The surface that this nanobody covers on the LexA repressor of Enterobacteriaceae is built mostly from strands, with loops and a little helix around them. It mixes hydrophobic side chains with charged and polar ones.

The target sequence is: MEYSVEDARQMFNGRKQEQIRIINVRGDSMSGTIEPGDLLFVDISVQHFDGDGIYAFIYDDTSHVKRLQKMKDKLLVISDNPTYRPWEPIEKEEMNKIFVFGKVIGSMPQTYRKHG

The starting nanobody is: EVQLVESGGGVVQPGGSLRLSCAASGFTAEVLLSYWYRQAAGIERELIASINVRGRINYVDSVKGRFTISRDNSENTMYLQMNSLRAEDTGLYYCAKYVLAPIGPNPLHSTVVKVWGQGTLVTVSS

The predicted pose of the binder on its target:
């Protein structure tokens, strides 16, 4: 999985290279926005909710990529694939259960060879 | 291979203190989040404390003010200082870590992996 220096420069948008990690999408819960197999460019310097957007986080012993949205005293966790039910909002007193480790700043389709 | 080993468990009287350690070996991966869990007999495993890469710490209410999570400068060893121990603190104590582990030749290309220790027994009894 390789990409040019110019592609990297555009995707990082001026951020330092060590702030970014590339993570493969494995599920389809964000389909319509991010498809299974896409590469995610994740700014790992973002370690908490920092405005509405797509985040990589750990919740209840599993890692996730979902849209987070603030609504007054709650945090909405949204799958952009409408076949998935929304999570119950994370209440203010339950914020210690969500551990953000990055904010998704971009994604890229990956060339894929089918064998069947 | 990444391994976590807990130590420092033992038998202590109510009101006593213990310091648990979690040593990591084989780690070249970036640590995202570190945990302490405990499990009493017949009960589901309970998260009790966490510390992320930037040092943000969270505790469950039952241990706040009594337990302190910390780590060394190298982040190879994590600690749980347990003070004012009570009978209900008896159980098997585990450490766990989520890490970003490189996959393939590009070190920025990673996957999220959770690693568990084997546990250390804490018994609080008079």
């Amino acid at each position: 999985m390789e990409y040019s220096v110019e592609d990297a420069r555009q995707m990082f948008n001026g951020r330092k290279q060590e702030q970014i990690r590339i993570i493969n999408v494995r599920g389809d819960s964000m389909s319509g926005t991010i498809e299974p197999g896409d590469l995610l460019f994740v700014d790992i310097s973002v370690q908490h909710f920092d405005g509405d957007g797509i985040y990589a986080f750990i919740y209840d012993d599993t890692s996730h990529v979902k849209r987070l949205q603030k609504m007054k005293d709650k945090l909405l966790v949204i799958s952009d694939n409408p076949t998935y039910r929304p999570w119950e909002p994370i209440e203010k007193e339950e914020m210690n259960k969500i551990f953000v480790f990055g904010k998704v700043i971009g994604s890229m389709p990956q060339t894929y060879r089918k064998h069947g | 291979e990444v391994q976590l080993v807990e130590s420092g468990g033992g038998v202590v009287q109510p009101g006593g203190s213990l310091r648990l350690s979690c040593a990591a070996s084989g780690f070249t991966a970036e640590v995202l989040l570190s945990y302490w869990y405990r499990q009493a007999a017949g009960i589901e495993r309970e998260l009790i404390a966490s510390i992320n890469v930037r040092g943000r710490i969270n505790y469950v209410d039952s241990v706040k003010g009594r337990f302190t999570i910390s780590r060394d400068n190298s982040e190879n060893t994590m600690y749980l200082q347990m003070n004012s121990l009570r009978a209900e603190d008896t159980g098997l104590y585990y450490c766990a870590k989520y890490v970003l582990a490189p996959i393939g030749p590009n070190p920025l290309h990673s996957t999220v992996v959770k690693v568990w220790g084997q546990g250390t027994l804490v018994t609080v009894s008079s």

All structures and outcomes here are computed, with binding judged by how a structure prediction model scores the interface rather than by experiment. Numbering is sequential along each chain, not an antibody scheme, and residues belong to the binder unless labelled as the target's.

The first design changes Y to F at position 35, in CDR1, and is predicted to be tolerated, ranking about level with the start. Tyrosine only grazes target I58, whereas phenylalanine, lacking the hydroxyl, rests against target F99. Elsewhere, binder N58 stops packing against target N96, so gain and loss may cancel. The replacement is not kept.

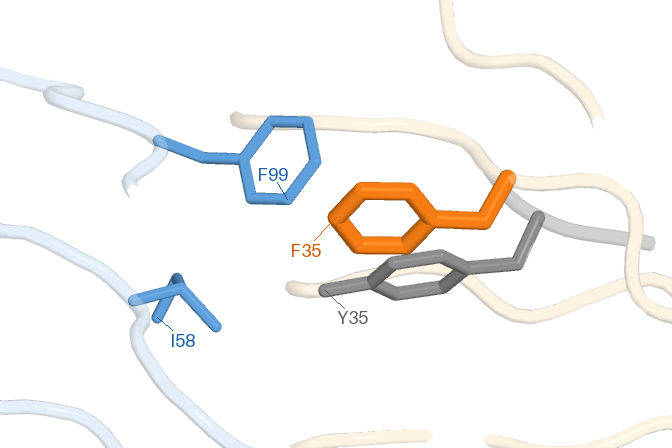
Y to F at position 35, with the old side chain in gray, the new one in orange and target I58 and F99 in blue. Dashes in these pictures mark polar contacts in a single prediction; a bond that most other predictions lack is treated as absent in the text.

Combining N to Q at position 58 with K to Y at position 114 is expected to give a weaker binder. N58, in CDR2, lies against target N96, and K114, in CDR3, forms a salt bridge with target D61. Uncharged tyrosine cannot make that bridge, a plausible cost, but the variant has no reliably modelled pose and either replacement could be responsible.

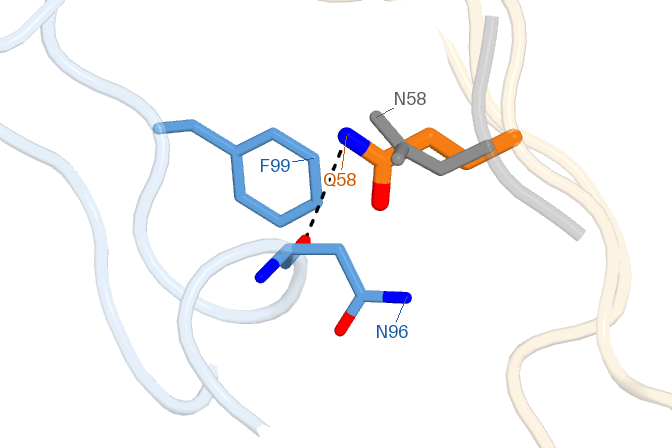
N to Q at position 58, beside target N96 and F99.

With R to N at position 56 and S to P at position 110, the design is far inferior by the score. R56, in CDR2, only brushes target H48, while S110, in CDR3, makes a backbone hydrogen bond with target I22. Proline has no amide hydrogen and restricts the chain's shape, so it may disrupt this pairing. That remains an inference, since the replacements come together and the new pose is uncertain.

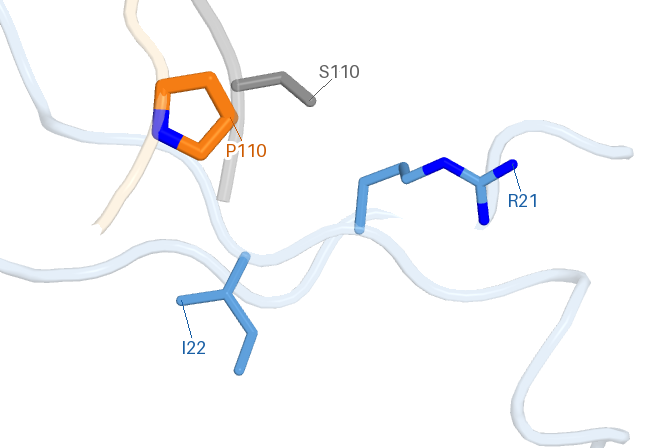
S to P at position 110, near target R21 and I22.

On its own, K to E at position 114 is predicted to be damaging. The lysine that pairs with target D61 gives way to a side chain with the same negative charge as its partner. No dependable pose emerges, but loss of the salt bridge would fit both this result and the earlier design with tyrosine here.

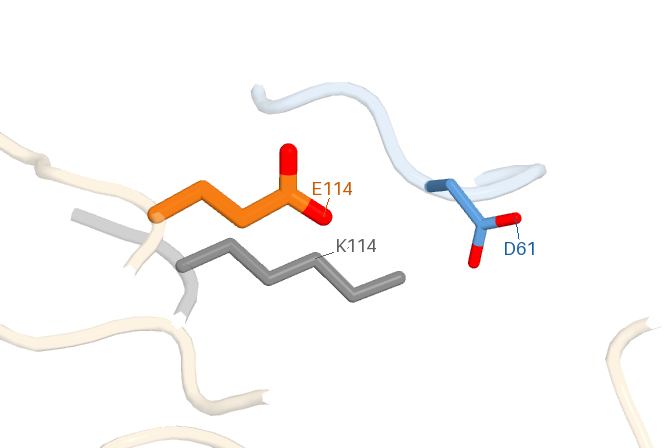
K to E at position 114, with target D61.

The next design takes L to D at position 33 and H to F at position 109, a pair expected to hurt. L33, in CDR1, sits on target I58 and F99, an unpromising place for a charge. H109, in CDR3, contacts target M1, I22 and N24 and hydrogen bonds to the last, which a phenylalanine side chain cannot do. Both explanations are reasonable, but the variant cannot be placed with confidence.

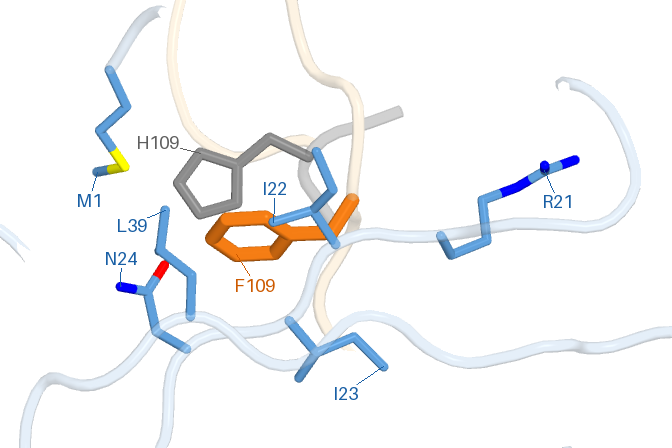
H to F at position 109, laid onto the earlier design's pose among target M1, I22, N24 and L39.

Changing L to Y at position 33 and L to V at position 108 also yields a design inferior by the score. Tyrosine may be too bulky for the spot on target I58 and F99. In CDR3, L108 leans on target Q17 and pairs its backbone with target I22, and the shorter, beta-branched valine might disturb either contact. The pose is too uncertain to tell.

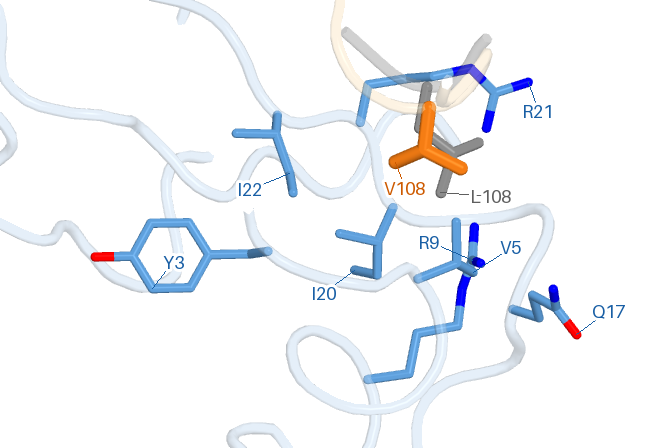
L to V at position 108, near target Q17, I20, R21 and I22.

S to V at position 110 is expected to make a much stronger binder. Valine keeps serine's backbone hydrogen bond with target I22 and adds packing against target R21 and I23. Elsewhere, binder L32 gains contact with target I58, and binder K114 now packs against target D61. Valine favors extended backbones and offers nonpolar surface, so it probably both steadies the pairing and covers the neighboring side chains. This becomes the best design so far and the basis for comparison.

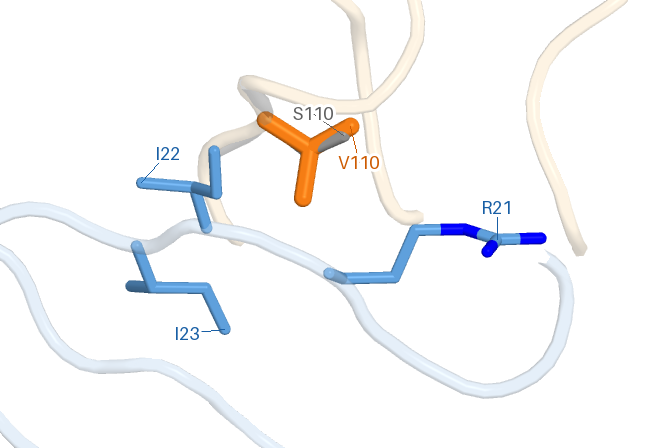
S to V at position 110, alongside target R21, I22 and I23.

On that background, H to V at position 109 is expected to hurt. Histidine here packs against target I22 and hydrogen bonds to target N24. Valine preserves only the packing, which suggests that the polar contact matters.

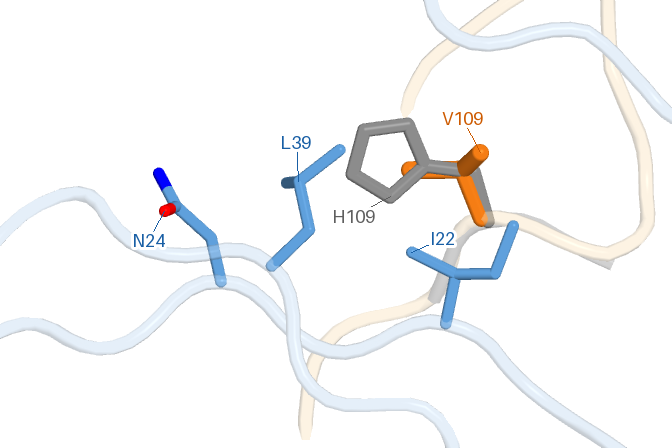
H to V at position 109, with target I22, N24 and L39.

H to N at position 109 is likewise predicted to be damaging. Although asparagine can form hydrogen bonds, it makes none to target N24 and merely skims target Y3 and I22. Binder V112 also loses its packing on target S63. Polarity alone seems insufficient without the reach and shape of the histidine ring.

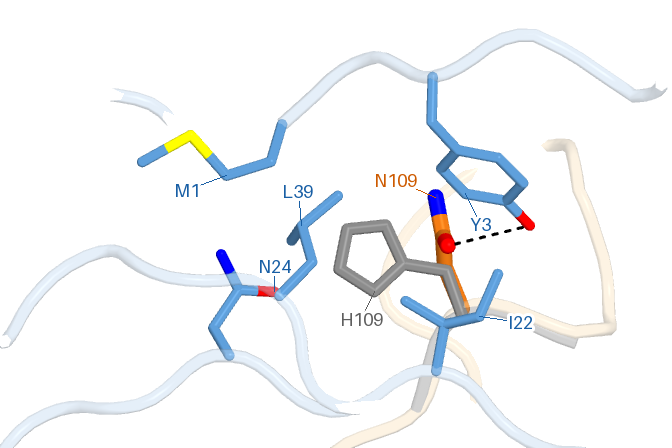
H to N at position 109, near target Y3, I22 and N24.

Pairing H to N at position 109 with V to N at position 112 gives a design far inferior by the score. N109 again hardly reaches target I22. In CDR3, V112 packs against target S63 and F101, and asparagine trades this for a hydrogen bond to that serine. Binder R54 gains a bond to the backbone of target S45, while binder Y98 loses packing on target D61. The drop is larger than with N109 alone, suggesting that position 112 is better off nonpolar.

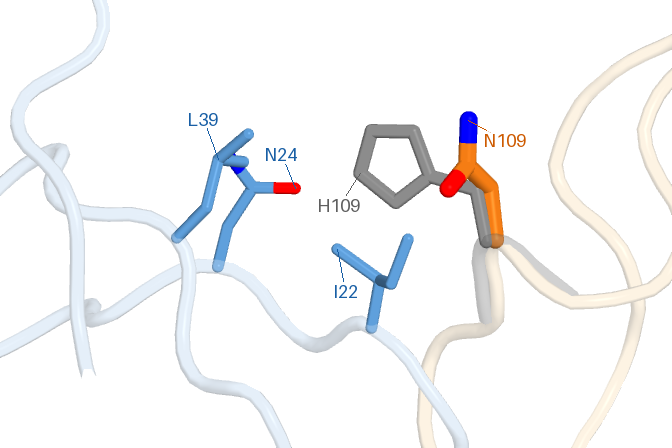
H to N at position 109, beside target I22, N24 and L39.

L to F at position 33 together with T to W at position 111 is predicted to be severely damaging. Phenylalanine keeps leucine's contacts with target I58 and F99 and adds target F101, but binder L32 loses its hold on target I58. T111, in CDR3, lightly touches target R26, and tryptophan finds no consistent partner. Crowding is possible, though the contacts do not explain so large a drop.

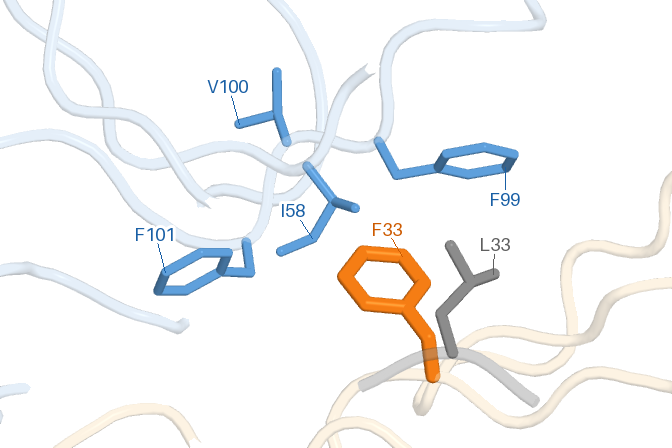
L to F at position 33, with target I58, F99 and F101.

Y to H at position 98, in CDR3, is predicted to be advantageous. Both rings lie against target I58 and D61, and histidine actually gives up tyrosine's hydrogen bond to the backbone of target D61. A smaller ring may sit more comfortably beside this acidic residue, but the contacts alone do not account for the gain. H98 joins V110 in the best design so far.

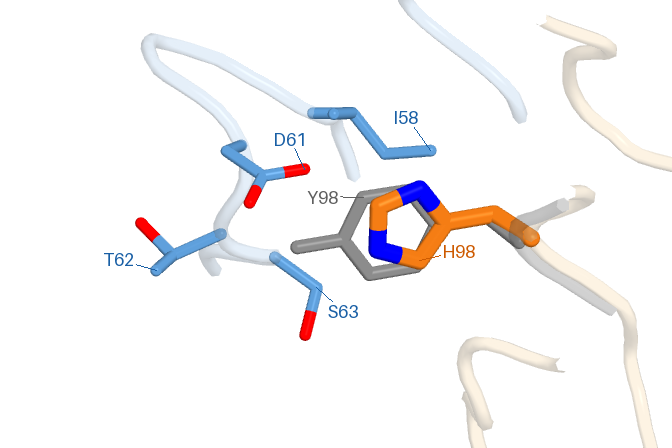
Y to H at position 98, near target I58, D61, T62 and S63.

A design with L to W at position 100 and H to Y at position 109, both in CDR3, is expected to be a much weaker binder. L100 makes only glancing contacts, whereas tryptophan packs against target I23 and F101. Tyrosine keeps target I22, reaches target E2 and Y3 and bonds to the latter's backbone, and binder N106 gains a hydrogen bond to target E2. However, the bond to target N24 disappears, as does the packing of binder L32, R56 and L108 on target I58, F99 and R21, respectively. The larger rings may win their new contacts by shifting the rest of the interface.

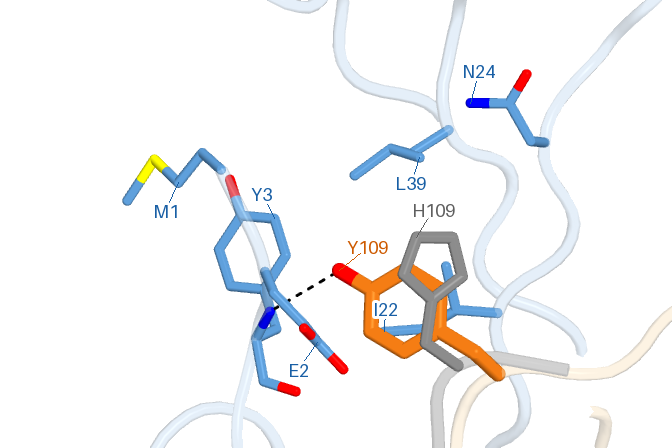
H to Y at position 109, among target E2, Y3, I22 and N24.

L to I at position 32 with S to V at position 50 is expected to help. In CDR1, isoleucine retains leucine's contact with target F101 but not with target I58. In CDR2, valine settles onto target F99, which serine scarcely meets. Covering that aromatic ring is a plausible source of the gain, although neither replacement is tested alone. Both are carried into the best design so far.

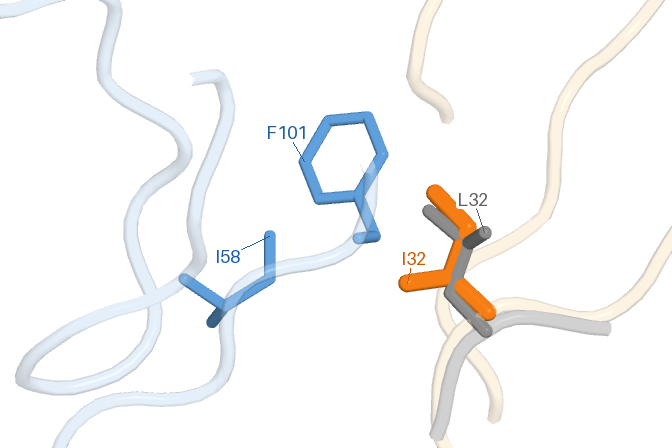
L to I at position 32, beside target I58 and F101.

L to Y at position 108 leaves the design about equal by the score. Tyrosine maintains the packing on target R21 and the backbone bond with target I22, and extends to target V5 and E18. The extra contact brings no clear predicted benefit, so leucine stays.

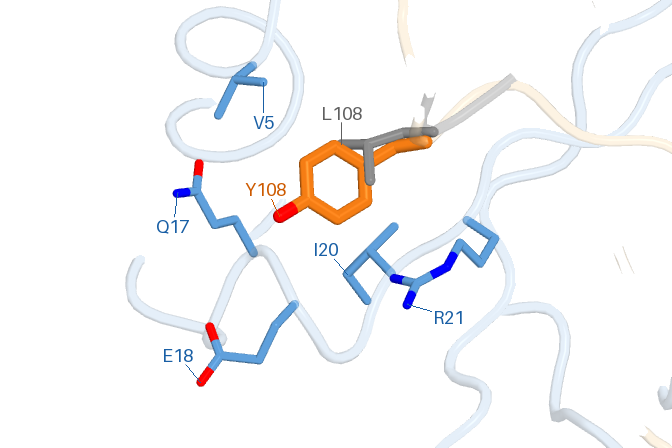
L to Y at position 108, with target V5, E18 and R21.

Changing E to Y at position 30 and L to M at position 33, both in CDR1, is expected to weaken binding. Tyrosine exchanges glutamate's salt bridge with target R21 for packing on target I44 and a hydrogen bond to target Q47. Methionine keeps leucine's partners, target I58 and F99. Binder L108 gains contact with target Q17, while binder N58 loses its hydrogen bond to target N96. The missing charge pair could be the cost, as could methionine's greater flexibility.

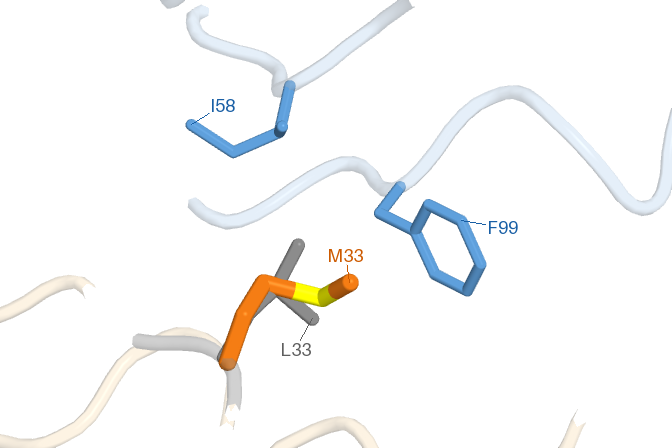
L to M at position 33, near target I58 and F99.

The best design overall carries L to I at position 32, S to V at position 50, Y to H at position 98 and S to V at position 110. It is far superior to the start by the score, and its interface is predicted with confidence.

Its sequence is: EVQLVESGGGVVQPGGSLRLSCAASGFTAEVILSYWYRQAAGIERELIAVINVRGRINYVDSVKGRFTISRDNSENTMYLQMNSLRAEDTGLYYCAKHVLAPIGPNPLHVTVVKVWGQGTLVTVSS

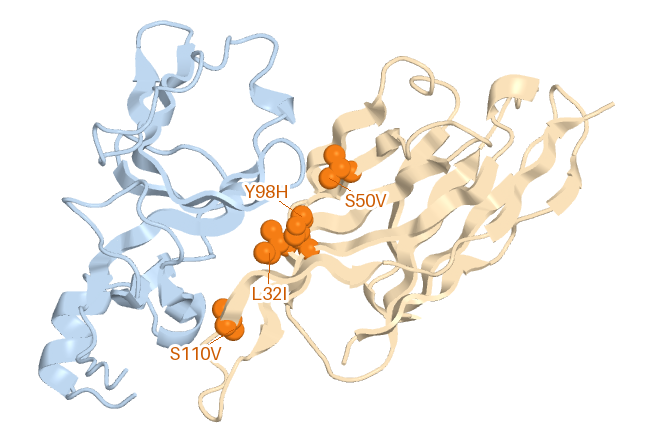
The final complex, with the target in pale blue, the binder in pale orange and the side chains that differ from the start as orange spheres.

Against this target, the predictions favor a CDR3 whose backbone pairs with target I22 through positions 108 and 110. Valine at 110, covering target R21 and I23, gives the largest gain, while 108 accepts leucine or tyrosine. Between them, histidine at 109 is preferred, apparently because it combines packing with a hydrogen bond to target N24. The hydrophobic patch of target I58, F99 and F101 is best matched by modest aliphatic side chains, namely binder I32, L33, V50 and V112, though this evidence comes from paired replacements. Around target D61, the predictions favor histidine at 98 and a positive charge at 114, and glutamate at 30 appears worth keeping opposite target R21.

The choices to avoid are an acid at 114 and the loss of histidine at 109. Combined replacements also cast doubt on proline at 110, a polar residue at 112, charged or aromatic residues at 33, and tryptophan at 100 or 111. Overall, the modelled interface rewards compact side chains that add packing while leaving the backbone pairing and salt bridges intact.